Mutating a minibinder against a short-chain dehydrogenase/reductase

The target is an oxidoreductase of the short-chain dehydrogenase/reductase family, from the Terrabacteria group.

Target sequence: MTDKGTALITGSYGGLGTCFTDIHAASGGGLILVGRSQRKLEEQAEKVGREYGVQVHTIAADLSDPSAAAMIYDTCKSHGWTVNYLINNVGFGGQGISPGKGPWSRTCP

Starting minibinder: SLLFSRAPFQLLNSGYIAEEVYRDKDGNVRLRVKRIEKGETEPVPVTSQTEDSVTFELDGKPATIRRLADNVYKIEQ

The predicted pose of the binder on its target:
Amino acid sequence: MTDKGTALITGSYGGLGTCFTDIHAASGGGLILVGRSQRKLEEQAEKVGREYGVQVHTIAADLSDPSAAAMIYDTCKSHGWTVNYLINNVGFGGQGISPGKGPWSRTCP
Amino acid sequence: SLLFSRAPFQLLNSGYIAEEVYRDKDGNVRLRVKRIEKGETEPVPVTSQTEDSVTFELDGKPATIRRLADNVYKIEQ
Repeated sequence: MTDKGTALITGSYGGLGTCFTDIHAASGGGLILVGRSQRKLEEQAEKVGREYGVQVHTIAADLSDPSAAAMIYDTCKSHGWTVNYLINNVGFGGQGISPGKGPWSRTCP
Repeated sequence: SLLFSRAPFQLLNSGYIAEEVYRDKDGNVRLRVKRIEKGETEPVPVTSQTEDSVTFELDGKPATIRRLADNVYKIEQ
């Protein structure tokens, strides 16, 4: 049993999403890949699972849909998947929500 | 945002979605959460915070959301 934890990654097959996925998988952590295209998710999951030997799950979801959060939660709960890390890499997460540049915000490259 | 967009995944293990860390008009740091089963949103007091984390209590249990990098969060419960 690995103690690295499971990361749920949105936008997982995009540019940065691929990088985050590879980094976490290389550390031995499990993955839940989220994106709109089931086909691209399955391709990514097969490649990452084969390359790193970690457990990879997929959830096809459109995060612009207000019901997506509940569906993802229900999916994780029904399968007993625990999420330890969230990588919110859609790049579109601030759409319709204030960006929240509070006084303690920092910019990182 | 410091911690959150409308990412549906913060606190999934507890049945809540953490939607926003904000400062109210009195200067208090709050966490806006959504209870998935009810669909209701509510403010939750932040019991402590650091430059990169907020700690709060949900259903009597402590939880911490720690920002490791832009868009990368660790959920400690």

Every structure and binding effect described here was predicted by computation, and none was measured.

Step 1. Arg6 to Ile, in a binder loop, left predicted binding about the same. The starting design had no reliable docked position on the target, and trading a positive charge for a branched hydrocarbon did not supply one. The start remained the current lead.

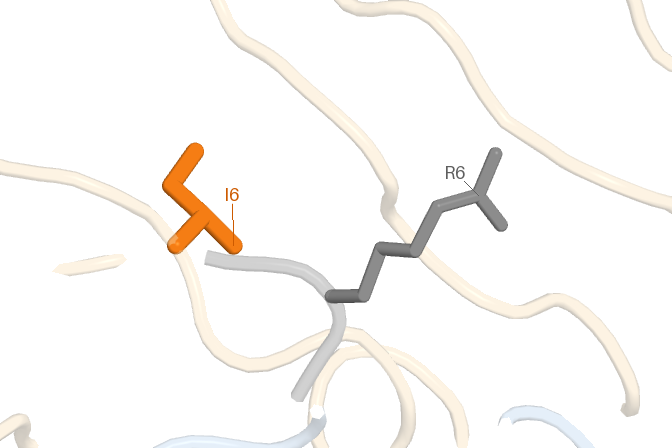
Arg6 to Ile, with the old binder overlaid on the new pose, the old side chain gray and the new one orange; target residues, blue in these close-ups, are too distant to appear here. Dashes in these pictures mark polar contacts in a single prediction; the discussion ignores those that don't recur across predictions.

Step 2. Leu2 to Met, in the binder's N-terminal loop, was predicted to be harmless but no help. The flexible methionine only grazed the target's Gln95, probably too little contact to matter. It was not kept.

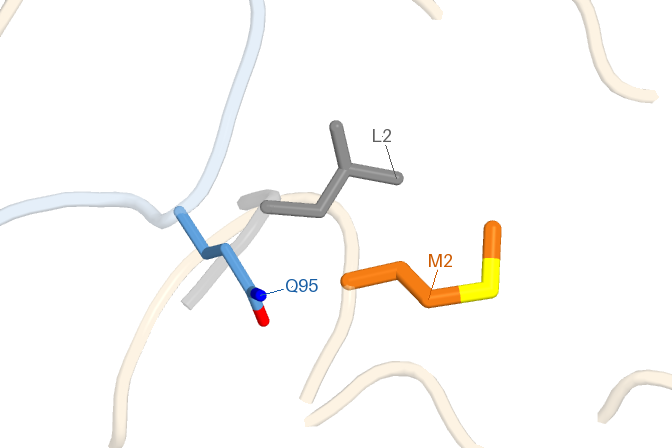
Leu2 to Met near target Gln95, with the old binder overlaid on the new pose.

Step 3. Ile75 to Val, in the binder's eighth strand, had a neutral predicted effect. The side chain lost a carbon but stayed branched and nonpolar, and the docking stayed uncertain. The current lead was unchanged.

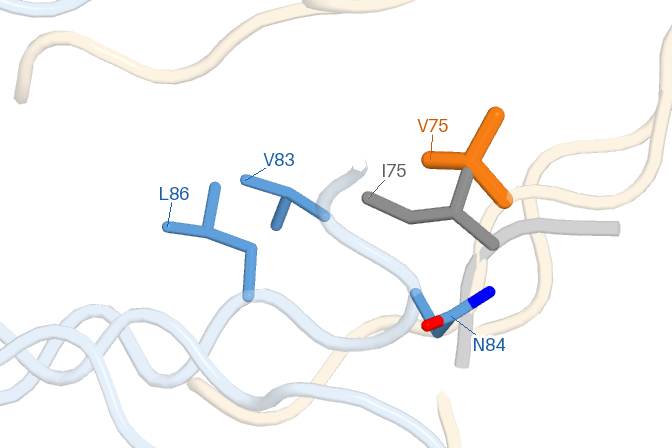
Ile75 to Val, with target Val83, Asn84 and Leu86.

Step 4. Val72 to Gln, in the same strand, brought neither a predicted gain nor a loss. Glutamine offered hydrogen-bonding groups that valine lacks, but no dependable pose emerged, and valine stayed.

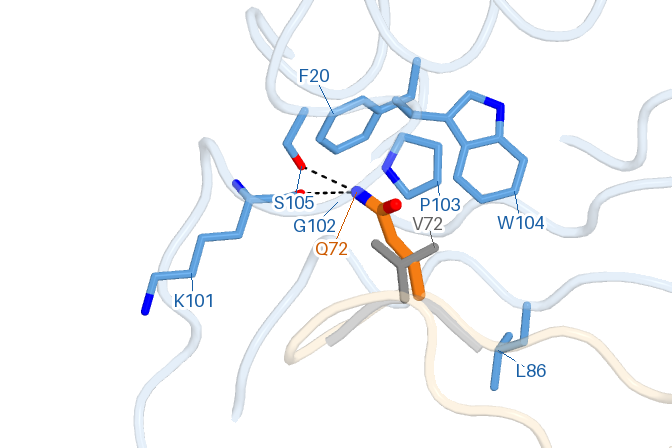
Val72 to Gln near target Phe20, Leu86 and Trp104, with the old binder overlaid on the new pose.

Step 5. Ala7 to Glu and Ile36 to Met, both in binder loops, together made no real difference to predicted binding. One added a negative charge and the other a more flexible nonpolar chain, yet the binder's placement remained unresolved. Neither was carried forward.

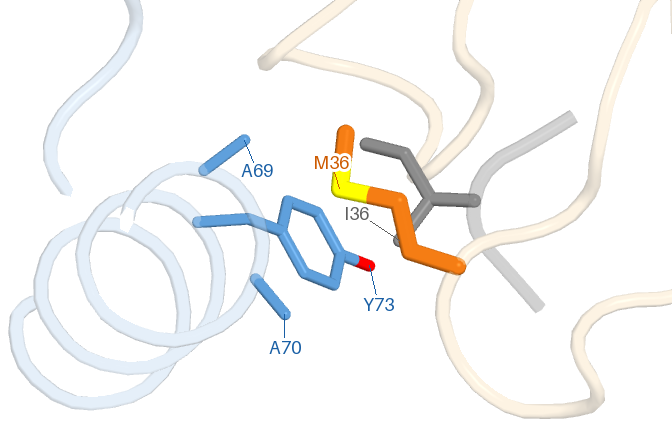
Ile36 to Met, with target Ala69, Ala70 and Tyr73.

Step 6. Leu68 to Ala, in the binder's seventh strand, was predicted to diminish binding. Neither version docked convincingly, so no particular contact explains this, although cutting back to a methyl group may have removed useful nonpolar surface. Leucine stayed.

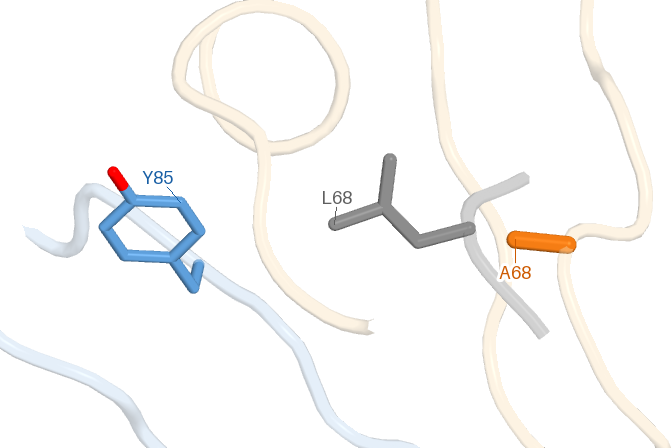
Leu68 to Ala, with target Tyr85.

Step 7. With Leu2 to Phe, back in the N-terminal loop, predicted binding was essentially unchanged. The ring did not settle the binder onto the target, and like methionine it offered no advantage. The start was still the current lead.

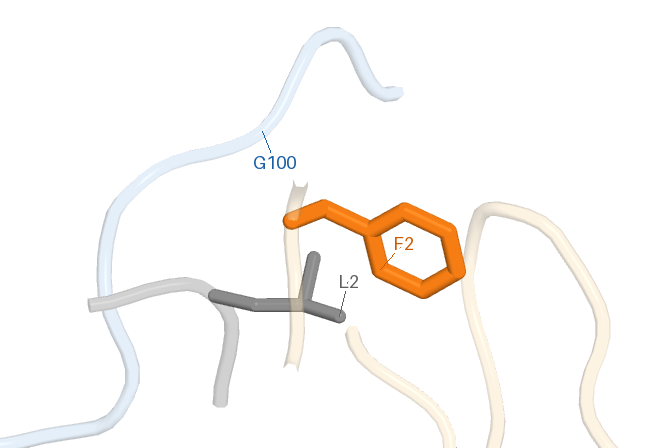
Leu2 to Phe near target Gly100, with the old binder overlaid on the new pose.

Step 8. Val21 to Phe, in the binder's second strand, was predicted to be neither helpful nor harmful. The extra aromatic bulk left the docking as uncertain as before, and the mutation was dropped.

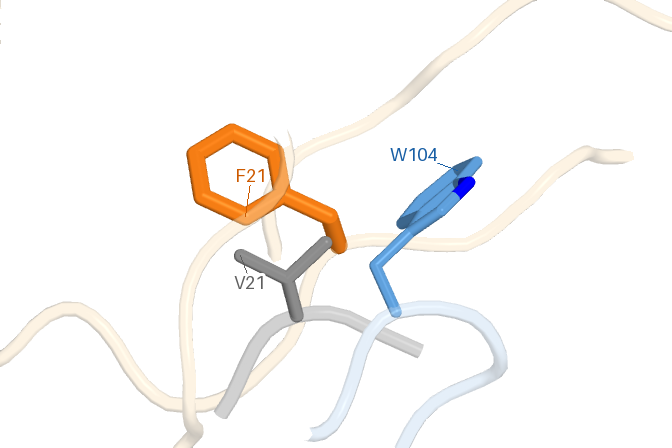
Val21 to Phe, with target Trp104.

Step 9. Asn71 to Tyr in a binder loop, with Val72 to Lys at the start of the eighth strand, left predicted binding where it was. Placing a ring and a positive charge side by side produced no trustworthy pose. Neither was kept.

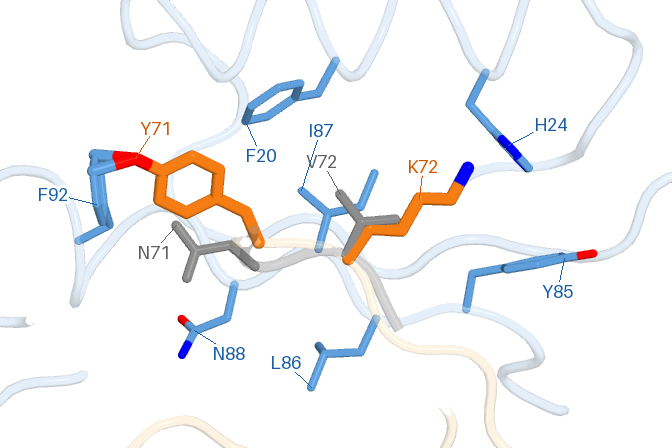
Asn71 to Tyr and Val72 to Lys, with target residues including Phe20, Ile87, Asn88 and Phe92.

Step 10. Gly15 to Ser in the binder's second strand, with Glu51 to Tyr in a loop, gave a predicted loss. Serine restricts the backbone more than glycine, and tyrosine replaces a charge with a ring. With no reliable pose and no separate tests, the cause remained unknown. The pair was discarded.

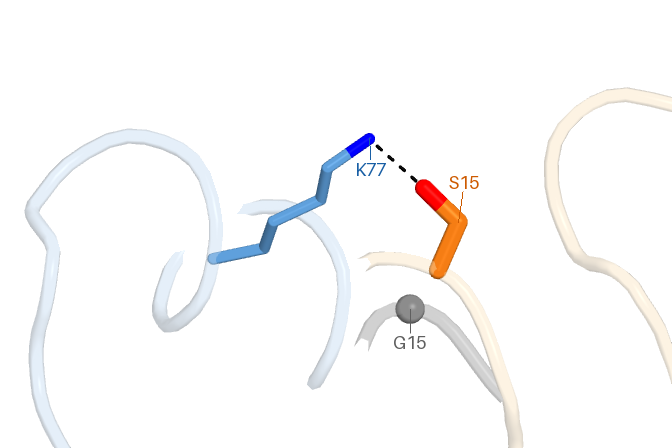
Gly15 to Ser near target Lys77, with the old binder overlaid on the new pose.

Step 11. For Asn13 to Thr in a binder loop, with Ile75 to Asn in the eighth strand, the predicted effect was negative. Asparagine generally suits a β-strand less well than isoleucine, which may have contributed, but there were no dependable contacts to separate the two mutations. The start remained the current lead.

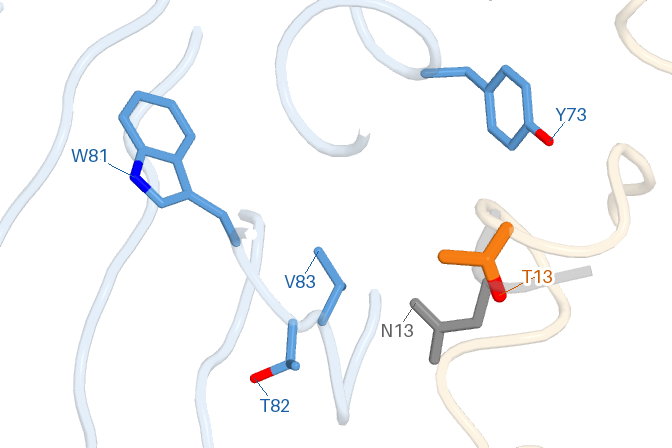
Asn13 to Thr, with target Tyr73, Trp81, Thr82 and Val83.

Step 12. Tyr73 to Phe, in the binder's eighth strand, was predicted to boost binding greatly. The previously unplaced binder now had a defined pose, with Phe73 packed against the target's Leu86 and hydrogen-bonded to it backbone to backbone, as paired β-strands are. Tyrosine has the same backbone, so the difference presumably lay in its hydroxyl, which would be costly to bury in nonpolar surroundings. This became the current lead.

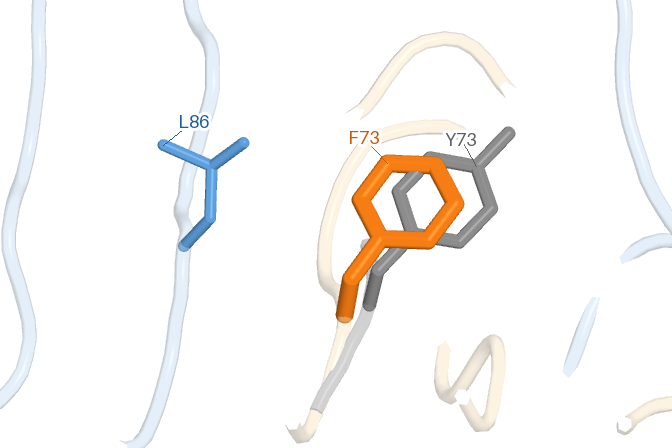
Tyr73 to Phe beside target Leu86, with the old binder overlaid on the new pose.

Step 13. Ile17 to Leu, in the binder's second strand, made predicted binding weaker. Leucine rested against the target's Ala69, which isoleucine had only brushed. However, the binder's Asn13 lost its packing on target Val83, and its Asn71 lost a hydrogen bond to the backbone of target Asn88. Those losses seem to have outweighed the closer local fit, and the current lead stood.

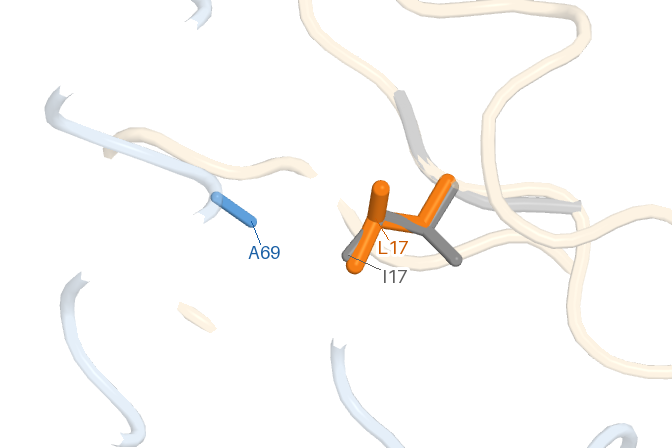
Ile17 to Leu beside target Ala69, with the old binder overlaid on the new pose.

Step 14. Phe9 to Val in the binder's first strand, combined with Ile17 to Leu in the second, gave a large predicted gain. Phe9 had packed against the target's Leu86, whereas valine hardly reached it. The pose shifted, and Leu17 now lay against target Phe92. The binder's Gln10 gained a hydrogen bond to target Asn88 and its Leu12 packed on target Leu8 and Ile72, while its Leu68 left target Trp104.

Since Leu17 alone had been a predicted loss, shrinking position 9 plausibly made room for a better seating. Val9 was never tested alone, though, so the gain may have needed both. Both went into the new current lead.

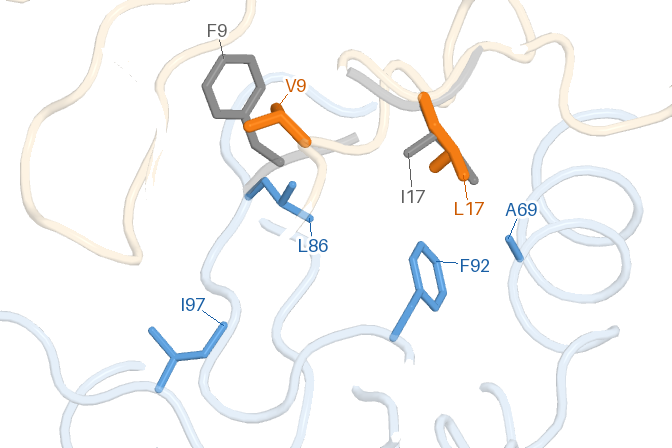
Phe9 to Val and Ile17 to Leu, with target Ala69, Leu86, Phe92 and Ile97.

Step 15. Lys74 to Pro, in the binder's eighth strand, was predicted to be very harmful. Lysine had lain against the target's Tyr85, and with proline the binder no longer docked reliably at all. Proline lacks a backbone NH and constrains the chain, so it probably distorted the strand just between residues 73 and 75, whose backbones bonded to the target. Lysine stayed.

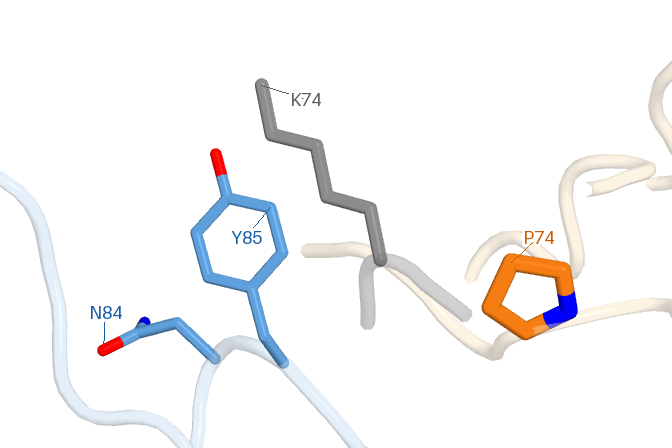
Lys74 to Pro near target Asn84 and Tyr85, with the variant overlaid on the earlier design's pose.

Step 16. With Phe73 to Leu and Ile75 to Phe, both in the eighth strand, predicted binding was weaker. Both positions kept their backbone hydrogen bonds, Leu73 still packed on target Leu86, and Phe75 added packing on target Val83 and Leu86. The binder's Ala7 and Leu12 also picked up target Gly94 and Phe92, respectively.

Against that, the binder's Gln10 lost both its packing on target Leu86 and its hydrogen bond to Asn88, and Leu12 came off target Ile72. Moving the ring along the strand may have disturbed the fit around Leu86, but neither mutation could be blamed alone. The current lead was retained.

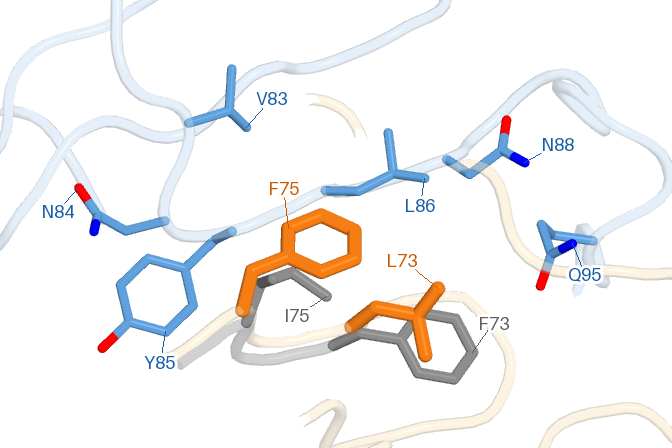
Phe73 to Leu and Ile75 to Phe, with target residues including Val83, Asn84, Leu86 and Asn88.

Step 17. Ala69 to Leu, in the binder's seventh strand, had little predicted effect on binding. Alanine had just skimmed the target's Lys101, while leucine reached its Phe20, Pro99, Gly102 and Trp104. Meanwhile the binder's Val72 lost contact with Trp104, suggesting that leucine partly took over surface that was already covered. Alanine was kept.

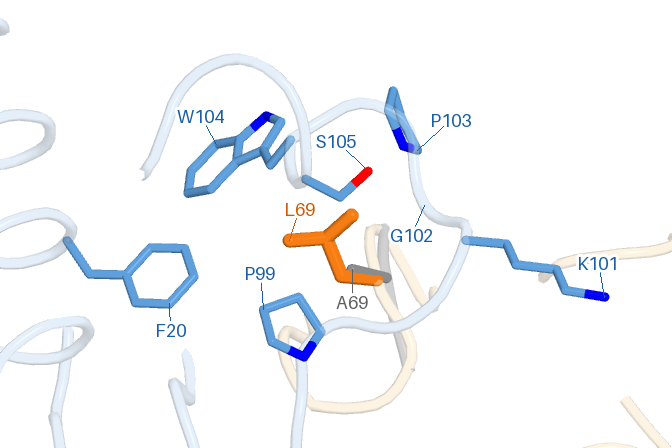
Ala69 to Leu, with target residues including Phe20, Pro99, Gly102 and Trp104.

Step 18. Leu12 to Phe, in a binder loop, made predicted binding stronger. Leucine had packed on the target's Leu8, Ile72, Tyr73 and Val83. Phenylalanine gave up Val83, kept the others and extended to Ala69, Leu86 and Phe92. The broad ring probably filled this nonpolar hollow better, enough to offset the loss of the binder's Ile36 contact with target Tyr73 and of its Glu37 salt bridge to target Lys77. This became the current lead.

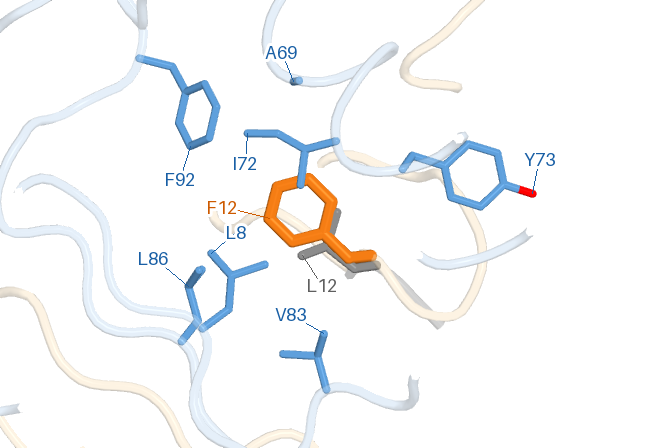
Leu12 to Phe, with target Leu8, Ala69, Ile72, Tyr73, Val83, Leu86 and Phe92.

The best design overall came from step 18 and carried Phe9 to Val, Leu12 to Phe, Ile17 to Leu and Tyr73 to Phe. Its predicted binding was much stronger than that of the start, and its interface was modelled with confidence.

Final minibinder: SLLFSRAPVQLFNSGYLAEEVYRDKDGNVRLRVKRIEKGETEPVPVTSQTEDSVTFELDGKPATIRRLADNVFKIEQ

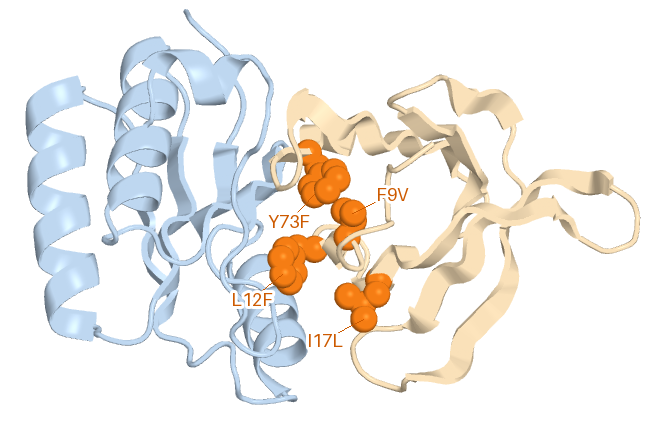
The whole final complex, with the target pale blue, the binder pale orange and side chains that differ from the start as orange spheres.

For this target, the predictions favor an intact binder strand paired with the target's strand around Leu86. Binder residues 71, 73 and 75 made backbone hydrogen bonds to target Asn88, Leu86 and Asn84, respectively, and Asp70 extended the bonding to Pro99. Along this stretch, they favor phenylalanine over tyrosine at 73 and disfavor proline at 74. Nonpolar Val72 covered target Phe20, Ile87 and Trp104, while Leu68 and Lys74 lay against Tyr85.

The predictions also favor an aromatic ring at binder position 12, in the hollow lined by target Leu8, Ile72, Leu86 and Phe92, and a small valine at 9 together with Leu17. Amide side chains supplied hydrogen bonds from the binder's Gln10 to target Asn88, from Asn13 to the Val83 backbone, and from Asn71 to the Asn88 and Ile97 backbones. Mutations that displace these contacts look best avoided, as added packing that cost existing contacts gave no predicted gain in steps 13, 16 and 17.